Antibody variants against an AsnC/Lrp domain protein

The target is a transcription regulator AsnC/Lrp ligand binding domain-containing protein: MITAFVLIKTDASRIPETAEEISAIEGISEVYSVTGEWDLIAVARVAQHEDLADVIADKLSKVPAVVHTTTHIAFRAYSQHDLDAAFALGFEE

The starting antibody Fv, numbered sequentially along each chain: VH: EVQLVQSGAEVKKPGSSVKVSCKASGGTFSNYAISWVRQAPGQGLEWMGVIYLYNGNTNYAQKFQGRVTITADESTSTAYMELSSLRSEDTAVYYCARQYLLYYPFESWGQGTLVTVSS VL: NFMLTQPHSVSESPGKTVTISCTRSSGKIQKAAVQWYQQRPGSAPTTVIYEYDERPSGVPDRFSGSIDSSSNSASLTISGLKTEDEADYYCQSTDNPYREIVFGGGTKLTVL

Structure prediction before any mutation:
Amino acid sequence: MITAFVLIKTDASRIPETAEEISAIEGISEVYSVTGEWDLIAVARVAQHEDLADVIADKLSKVPAVVHTTTHIAFRAYSQHDLDAAFALGFEE
Amino acid sequence: EVQLVQSGAEVKKPGSSVKVSCKASGGTFSNYAISWVRQAPGQGLEWMGVIYLYNGNTNYAQKFQGRVTITADESTSTAYMELSSLRSEDTAVYYCARQYLLYYPFESWGQGTLVTVSS
Amino acid sequence: NFMLTQPHSVSESPGKTVTISCTRSSGKIQKAAVQWYQQRPGSAPTTVIYEYDERPSGVPDRFSGSIDSSSNSASLTISGLKTEDEADYYCQSTDNPYREIVFGGGTKLTVL
């Protein structure tokens, strides 16, 4: 599975509406309204790299209020909720 | 390790309500989401809804919209599911389950709470 | 607004391989992560596959997951079947527009 972070610049007058529209796109799991130079950060989660093109280039970038995007593809997650480390011991022999 | 411990079995009459608790121990409570999933006898798993613990927002399956209310109390690390206007078809084992967010797998499950609705 | 369809039951002999299918009725299987859960009688479910093909720590490598975008389906494959693998198996994915979790109907695996 591939995780990507999409930094999004939008029309400032339409941030909540744009976030709702992006959050409904298949392959987008989360959308955050953020401070700073960017307006939104979307998290895309798909099976393979080629599936990112469908989500980002074909859908997200074509949302009318989206002005500019920059995509960061995640190599590795570091968290307390790392799924390998967080699962219960119910599969011990 | 997070453990989810649910309240005990309940017997209810049609038309009443039930409120099941799910106490989490271990981990930071507010970093997660809690879903509720039920299973009628001999049947499959059915997702009912989720609460996001960091802000208290909820989302309910359309089938249960208007009858289910999911809440949480951070001070006691406890999530609650209340199902109203009970019918015999609501007889099931009710599970709570922890996940990071909606699109993430369930990491741990409560032991289940049997709710029996009978006249 | 979609369904995940699984066979009601499958059976196979110890040492053999079984594959349990999970077909998504609408939306794209590759755009919503698939998990697989095992449930033994009287017990809560446990995760055997997450994020299409990842195994939790402690799950034997004879459990594997895959998807096929052309048939819009996911599969759980269990090789080297053991009698302890006898359980109900559920696939699970998400309905992005409605933000709902959807389970497959479940498959009873019998090891003869």

All structures and outcomes here come from comparing computer predictions, not from measurement.

Problem 1. Heavy Glu107, in CDR-H3, rests against target Leu83. Is mutating glutamate 107 to serine expected to increase affinity?

Solution. No; little change is expected. Serine only grazes target Ala86, and the glutamate's contact seems dispensable. The starting design remains the template, the best design so far.

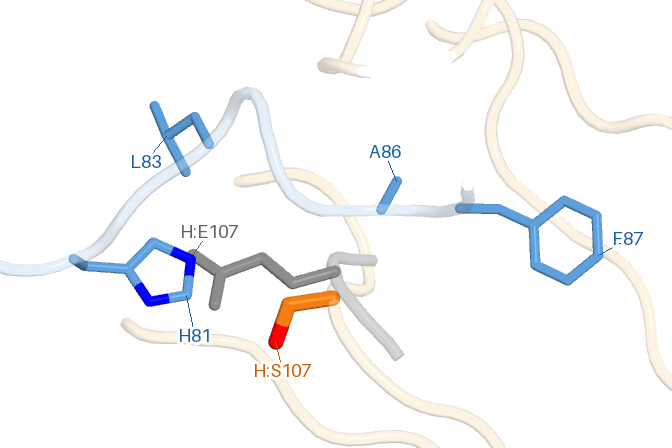
Heavy glutamate 107 to serine, with the old side chain gray, the new one orange, and target residues including Leu83 and Ala86 blue. Each close-up shows one of several predicted models, with close polar atoms joined by dashes; the discussion ignores those that don't recur across predictions.

Problem 2. Light Arg99, in CDR-L3, forms a salt bridge with Glu20 and a hydrogen bond with Ser23 on a target helix. Should I expect arginine 99 to tyrosine to boost binding?

Solution. No, expect a steep decline. The variant cannot be placed reliably, plausibly because neutral tyrosine cannot replace the charge pair.

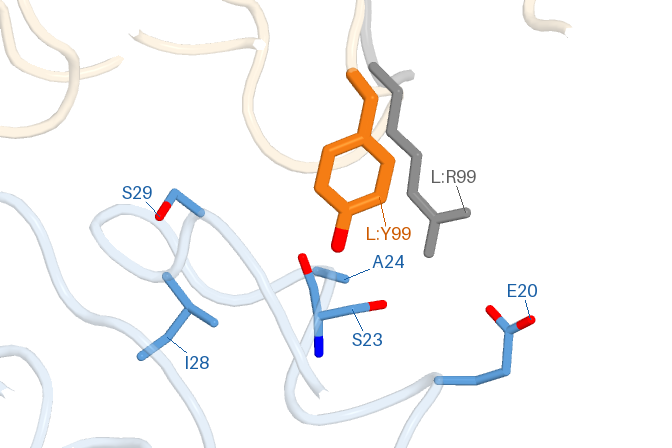
Light arginine 99 to tyrosine, overlaid on the template near target Glu20 and Ser23.

Problem 3. Light Asn96, in CDR-L3, hydrogen-bonds to the target's Ile25 backbone and touches its Glu26. Does asparagine 96 to isoleucine weaken or strengthen the predicted association?

Solution. It weakens it greatly, leaving the pose uncertain. Isoleucine's side chain cannot hydrogen-bond, which probably costs an anchor.

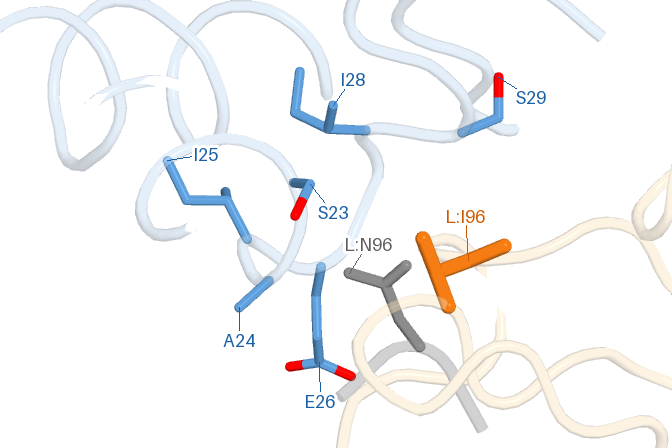
Light asparagine 96 to isoleucine, overlaid on the template near target Ile25 and Glu26.

Problem 4. Heavy Pro105, in CDR-H3, lies against target Leu83 and Phe87. Is proline 105 to aspartate expected to increase affinity?

Solution. No; a large decrease is expected, with no dependable pose. Aspartate may loosen the loop while putting charge against hydrophobic side chains.

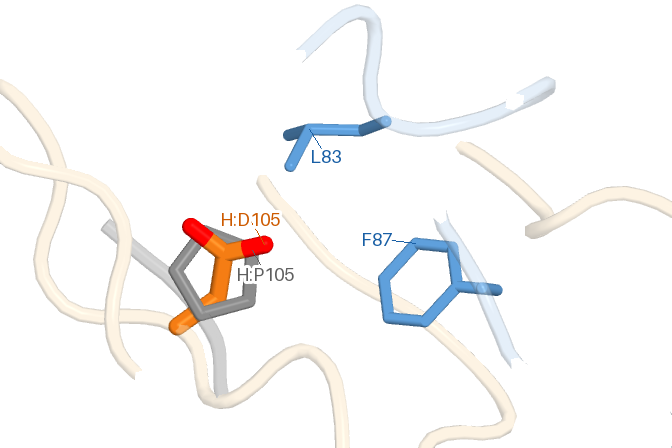
Heavy proline 105 to aspartate, overlaid on the template near target Leu83 and Phe87.

Problem 5. Heavy Tyr104, in CDR-H3, hydrogen-bonds to target strand residues Glu30 and Arg45 and leans on the latter. Should I expect tyrosine 104 to tryptophan to boost binding?

Solution. No, expect a decline. The placement is uncertain, but tryptophan is bulkier and lacks the hydroxyl that likely suits these polar partners.

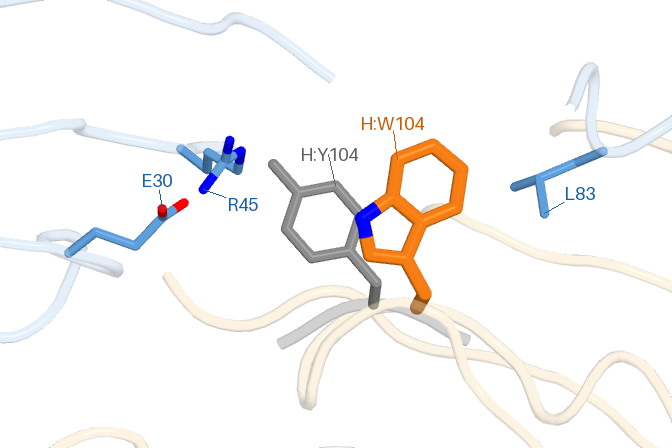
Heavy tyrosine 104 to tryptophan, near target Glu30 and Arg45.

Problem 6. In CDR-H3, heavy Tyr103 contacts target Ser29, and heavy Phe106 brushes target Phe87. Does combining tyrosine 103 to alanine with phenylalanine 106 to histidine weaken or strengthen the modelled association?

Solution. It weakens it sharply, and no trustworthy pose emerges. Lost packing or altered loop support could be responsible; this trial cannot separate the mutations.

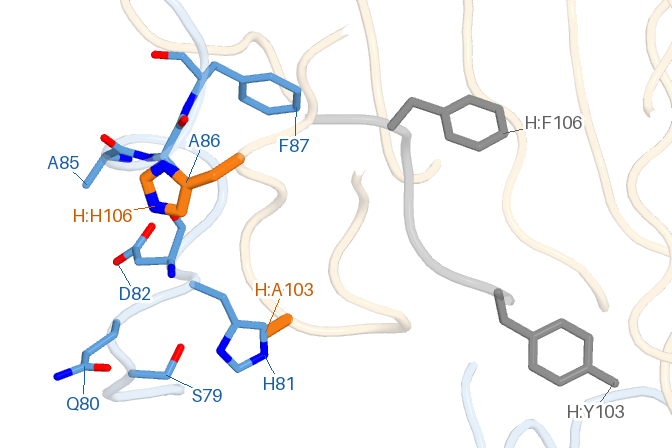
Heavy tyrosine 103 to alanine and phenylalanine 106 to histidine, overlaid on the template near target His81 and Phe87.

Problem 7. Light Ser57, in CDR-L2, just reaches target Asp84. Is serine 57 to tyrosine expected to increase affinity?

Solution. No; essentially no change is expected, so serine stays. The ring meets target loop residue Ala88, a contact that apparently adds little.

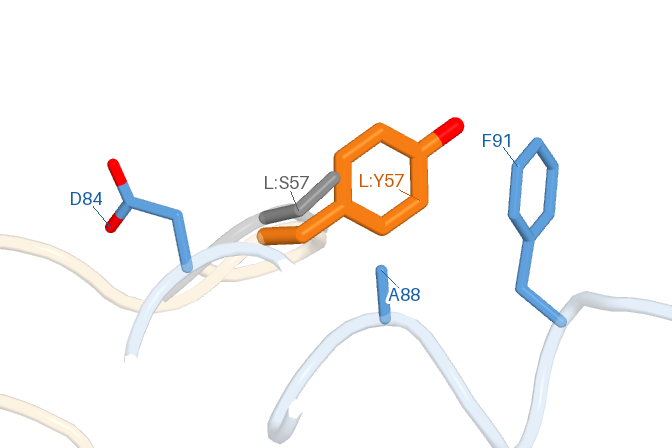
Light serine 57 to tyrosine, near target Asp84 and Ala88.

Problem 8. Heavy Glu107 touches target Leu83, while light Arg99 holds target Glu20 and Ser23. Should I expect heavy glutamate 107 to lysine with light arginine 99 to asparagine to boost binding?

Solution. No, expect a large decline, with the pose unresolved. Losing the salt bridge is a plausible cause, as in trial 2, though the lysine may contribute.

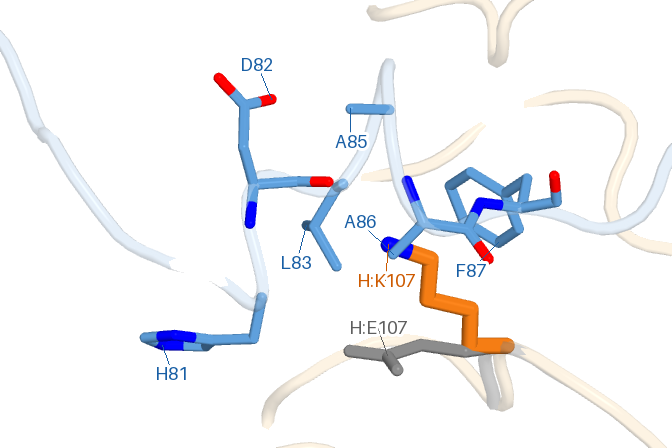
Heavy glutamate 107 to lysine, overlaid on the template near target Asp82 and Leu83.

Problem 9. Light Tyr52, in CDR-L2, sits against target Met1 and Ala47. Does tyrosine 52 to phenylalanine weaken or strengthen the predicted association?

Solution. It does neither appreciably, and the template is still the starting design. Phenylalanine keeps both contacts and adds target Val46, suggesting that the ring matters more than the hydroxyl.

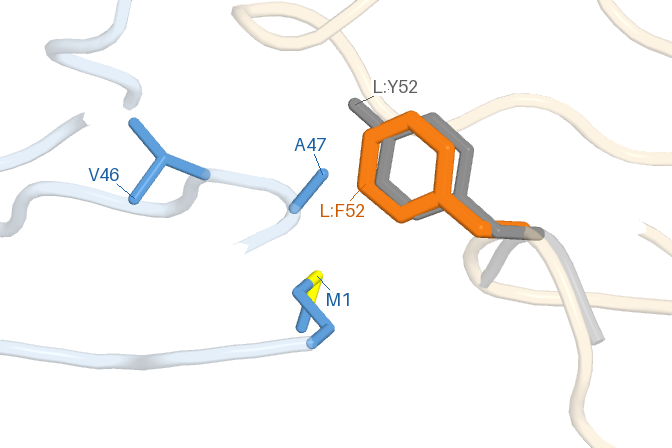
Light tyrosine 52 to phenylalanine, near target Met1, Val46 and Ala47.

Problem 10. Light Lys31, in CDR-L1, contacts target Glu26, Asp54 and Val55, lies near target Lys59, and shares a backbone hydrogen bond with target Gly27. Is lysine 31 to leucine expected to increase affinity?

Solution. Yes, an increase is expected, and this variant becomes the template. Leucine keeps the backbone bond and nestles against target Glu26, Val46 and Val55. It probably suits the valines better and removes repulsion from target Lys59. Elsewhere, heavy Glu1 meets target Gly90.

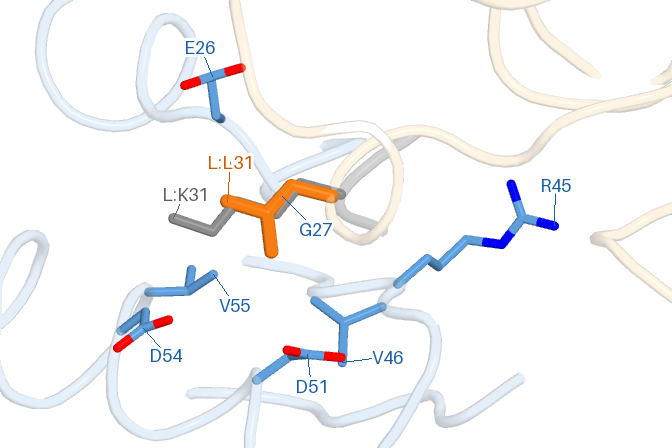
Light lysine 31 to leucine, near target Glu26, Gly27, Val46 and Val55.

Problem 11. Heavy Tyr104 now hydrogen-bonds to target Glu30 and leans on target Arg45; heavy Pro105 touches target Leu83. Should I expect tyrosine 104 to glutamate with proline 105 to tryptophan to boost binding?

Solution. No, expect a decline. Glutamate finds no stable partner, tryptophan meets target His81, and the antibody shifts, losing contacts with target Ser29, Glu30 and Gly90. Repulsion from Glu30 or tryptophan's bulk could be responsible.

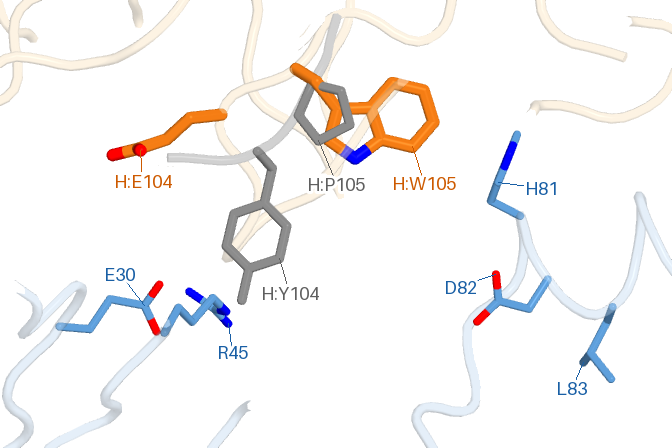
Heavy tyrosine 104 to glutamate and proline 105 to tryptophan, near target Glu30, Arg45 and His81.

Problem 12. Heavy Tyr52, in CDR-H2, has no consistent contact with the target. Does tyrosine 52 to asparagine weaken or strengthen the computed association?

Solution. It strengthens it, and the mutation joins the template. Asparagine makes no lasting contact either, so direct contacts do not explain the gain. Elsewhere, heavy Tyr104 settles against target Ser29 and Glu30, light Ser57 gains a backbone hydrogen bond to target Asp84, and heavy Glu1 leaves target Gly90.

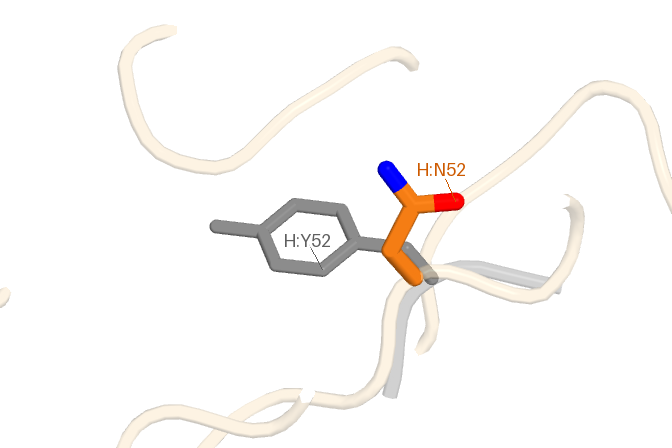
Heavy tyrosine 52 to asparagine, with no target residue close enough to draw.

Problem 13. In CDR-H3, heavy Leu101 contacts target Glu30, and heavy Glu107 now touches target His81 and Leu83. Is leucine 101 to arginine with glutamate 107 to serine expected to increase affinity?

Solution. Yes, an increase is expected, and both mutations enter the template. Contacts do not explain it: arginine has no regular partner, serine only skims target Asp84, Ala88 and Leu89, and some contacts elsewhere disappear. A more positive loop may suit this acidic target. Serine alone changes little in trial 1, but on a different template, so neither mutation earns sole credit.

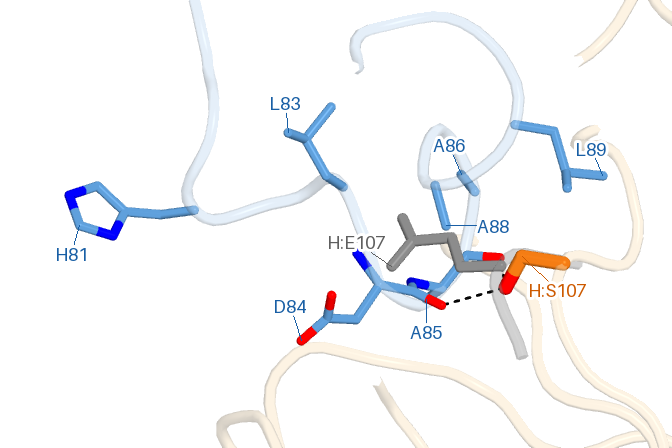
Heavy glutamate 107 to serine, near target Asp84, Ala88 and Leu89.

Problem 14. Light Glu51, in CDR-L2, touches target Met1 and forms a salt bridge with target Arg45. Should I expect glutamate 51 to phenylalanine to boost binding?

Solution. No, expect a steep decline. The ring contacts target Met1 and Leu83, but the antibody moves, and heavy Tyr103 and light Lys28 lose backbone hydrogen bonds. New contacts, including a hydrogen bond from heavy Tyr104 to target Arg45, apparently cannot replace the salt bridge.

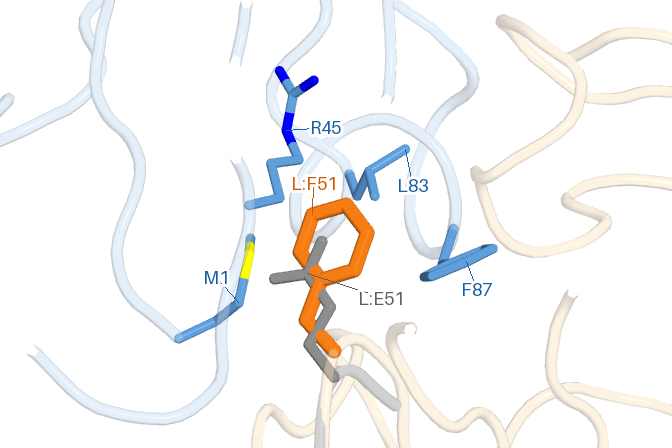
Light glutamate 51 to phenylalanine, near target Met1, Arg45 and Leu83.

Problem 15. In CDR-H3, heavy Tyr100 grazes target Glu30 and Tyr32; heavy Tyr103 rests on target Ser29 and makes a backbone hydrogen bond to target Arg45. Does tyrosine 100 to arginine with tyrosine 103 to isoleucine weaken or strengthen the predicted association?

Solution. It weakens it. Arginine reaches target Ala88 and isoleucine still touches target Ser29, but the backbone bond disappears and the pose changes. Heavy Tyr104 loses packing against target Ser29 and Glu30, and light Arg24 its salt bridge with target Glu26. Either mutation could be reshaping the loop.

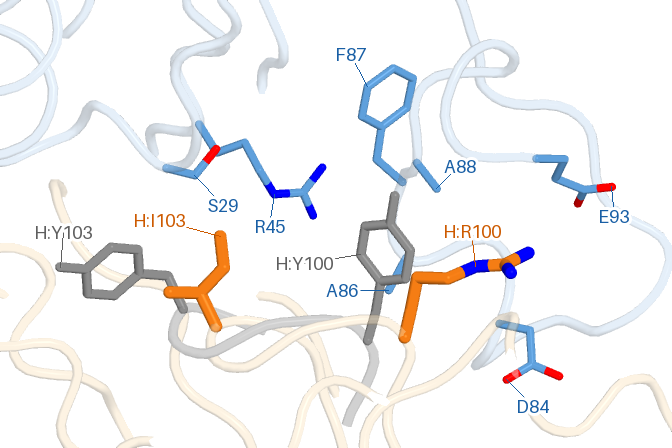
Heavy tyrosine 100 to arginine and tyrosine 103 to isoleucine, near target Ser29, Arg45 and Ala88.

The best design, from trial 13, is predicted to bind far better than the start. It carries light lysine 31 to leucine and, in the heavy chain, tyrosine 52 to asparagine, leucine 101 to arginine and glutamate 107 to serine: VH: EVQLVQSGAEVKKPGSSVKVSCKASGGTFSNYAISWVRQAPGQGLEWMGVINLYNGNTNYAQKFQGRVTITADESTSTAYMELSSLRSEDTAVYYCARQYRLYYPFSSWGQGTLVTVSS VL: NFMLTQPHSVSESPGKTVTISCTRSSGKIQLAAVQWYQQRPGSAPTTVIYEYDERPSGVPDRFSGSIDSSSNSASLTISGLKTEDEADYYCQSTDNPYREIVFGGGTKLTVL

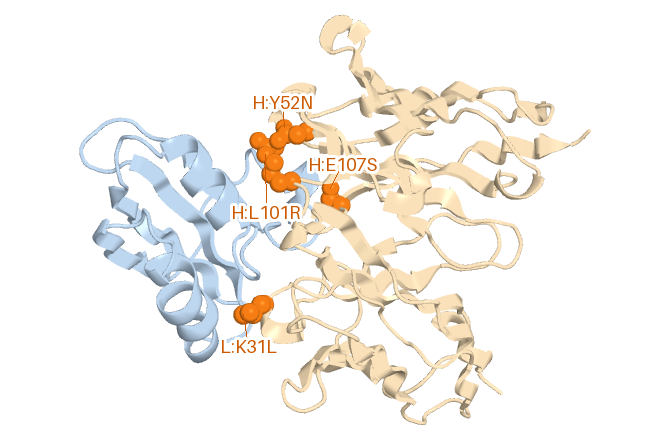
The final complex, with the target pale blue, the antibody pale orange and the mutated side chains as orange spheres.

The predictions favor polar anchors on the light chain: Arg99 against target Glu20 and Ser23, Glu51 against target Arg45, and Asn96 against the target backbone at Ile25 and Ile28. They also favor hydrophobic light Leu31 beside target Val46 and Val55, while light position 52 accepts tyrosine or phenylalanine. On the heavy chain, they favor Tyr103 and Tyr104 across target Ser29, Glu30 and Arg45, followed by Pro105. Heavy Asn52 and the heavy Arg101 and Ser107 pair appear to help indirectly. The predictions argue against trading the polar anchors for hydrophobic bulk, enlarging heavy Tyr104, or putting aspartate at heavy position 105.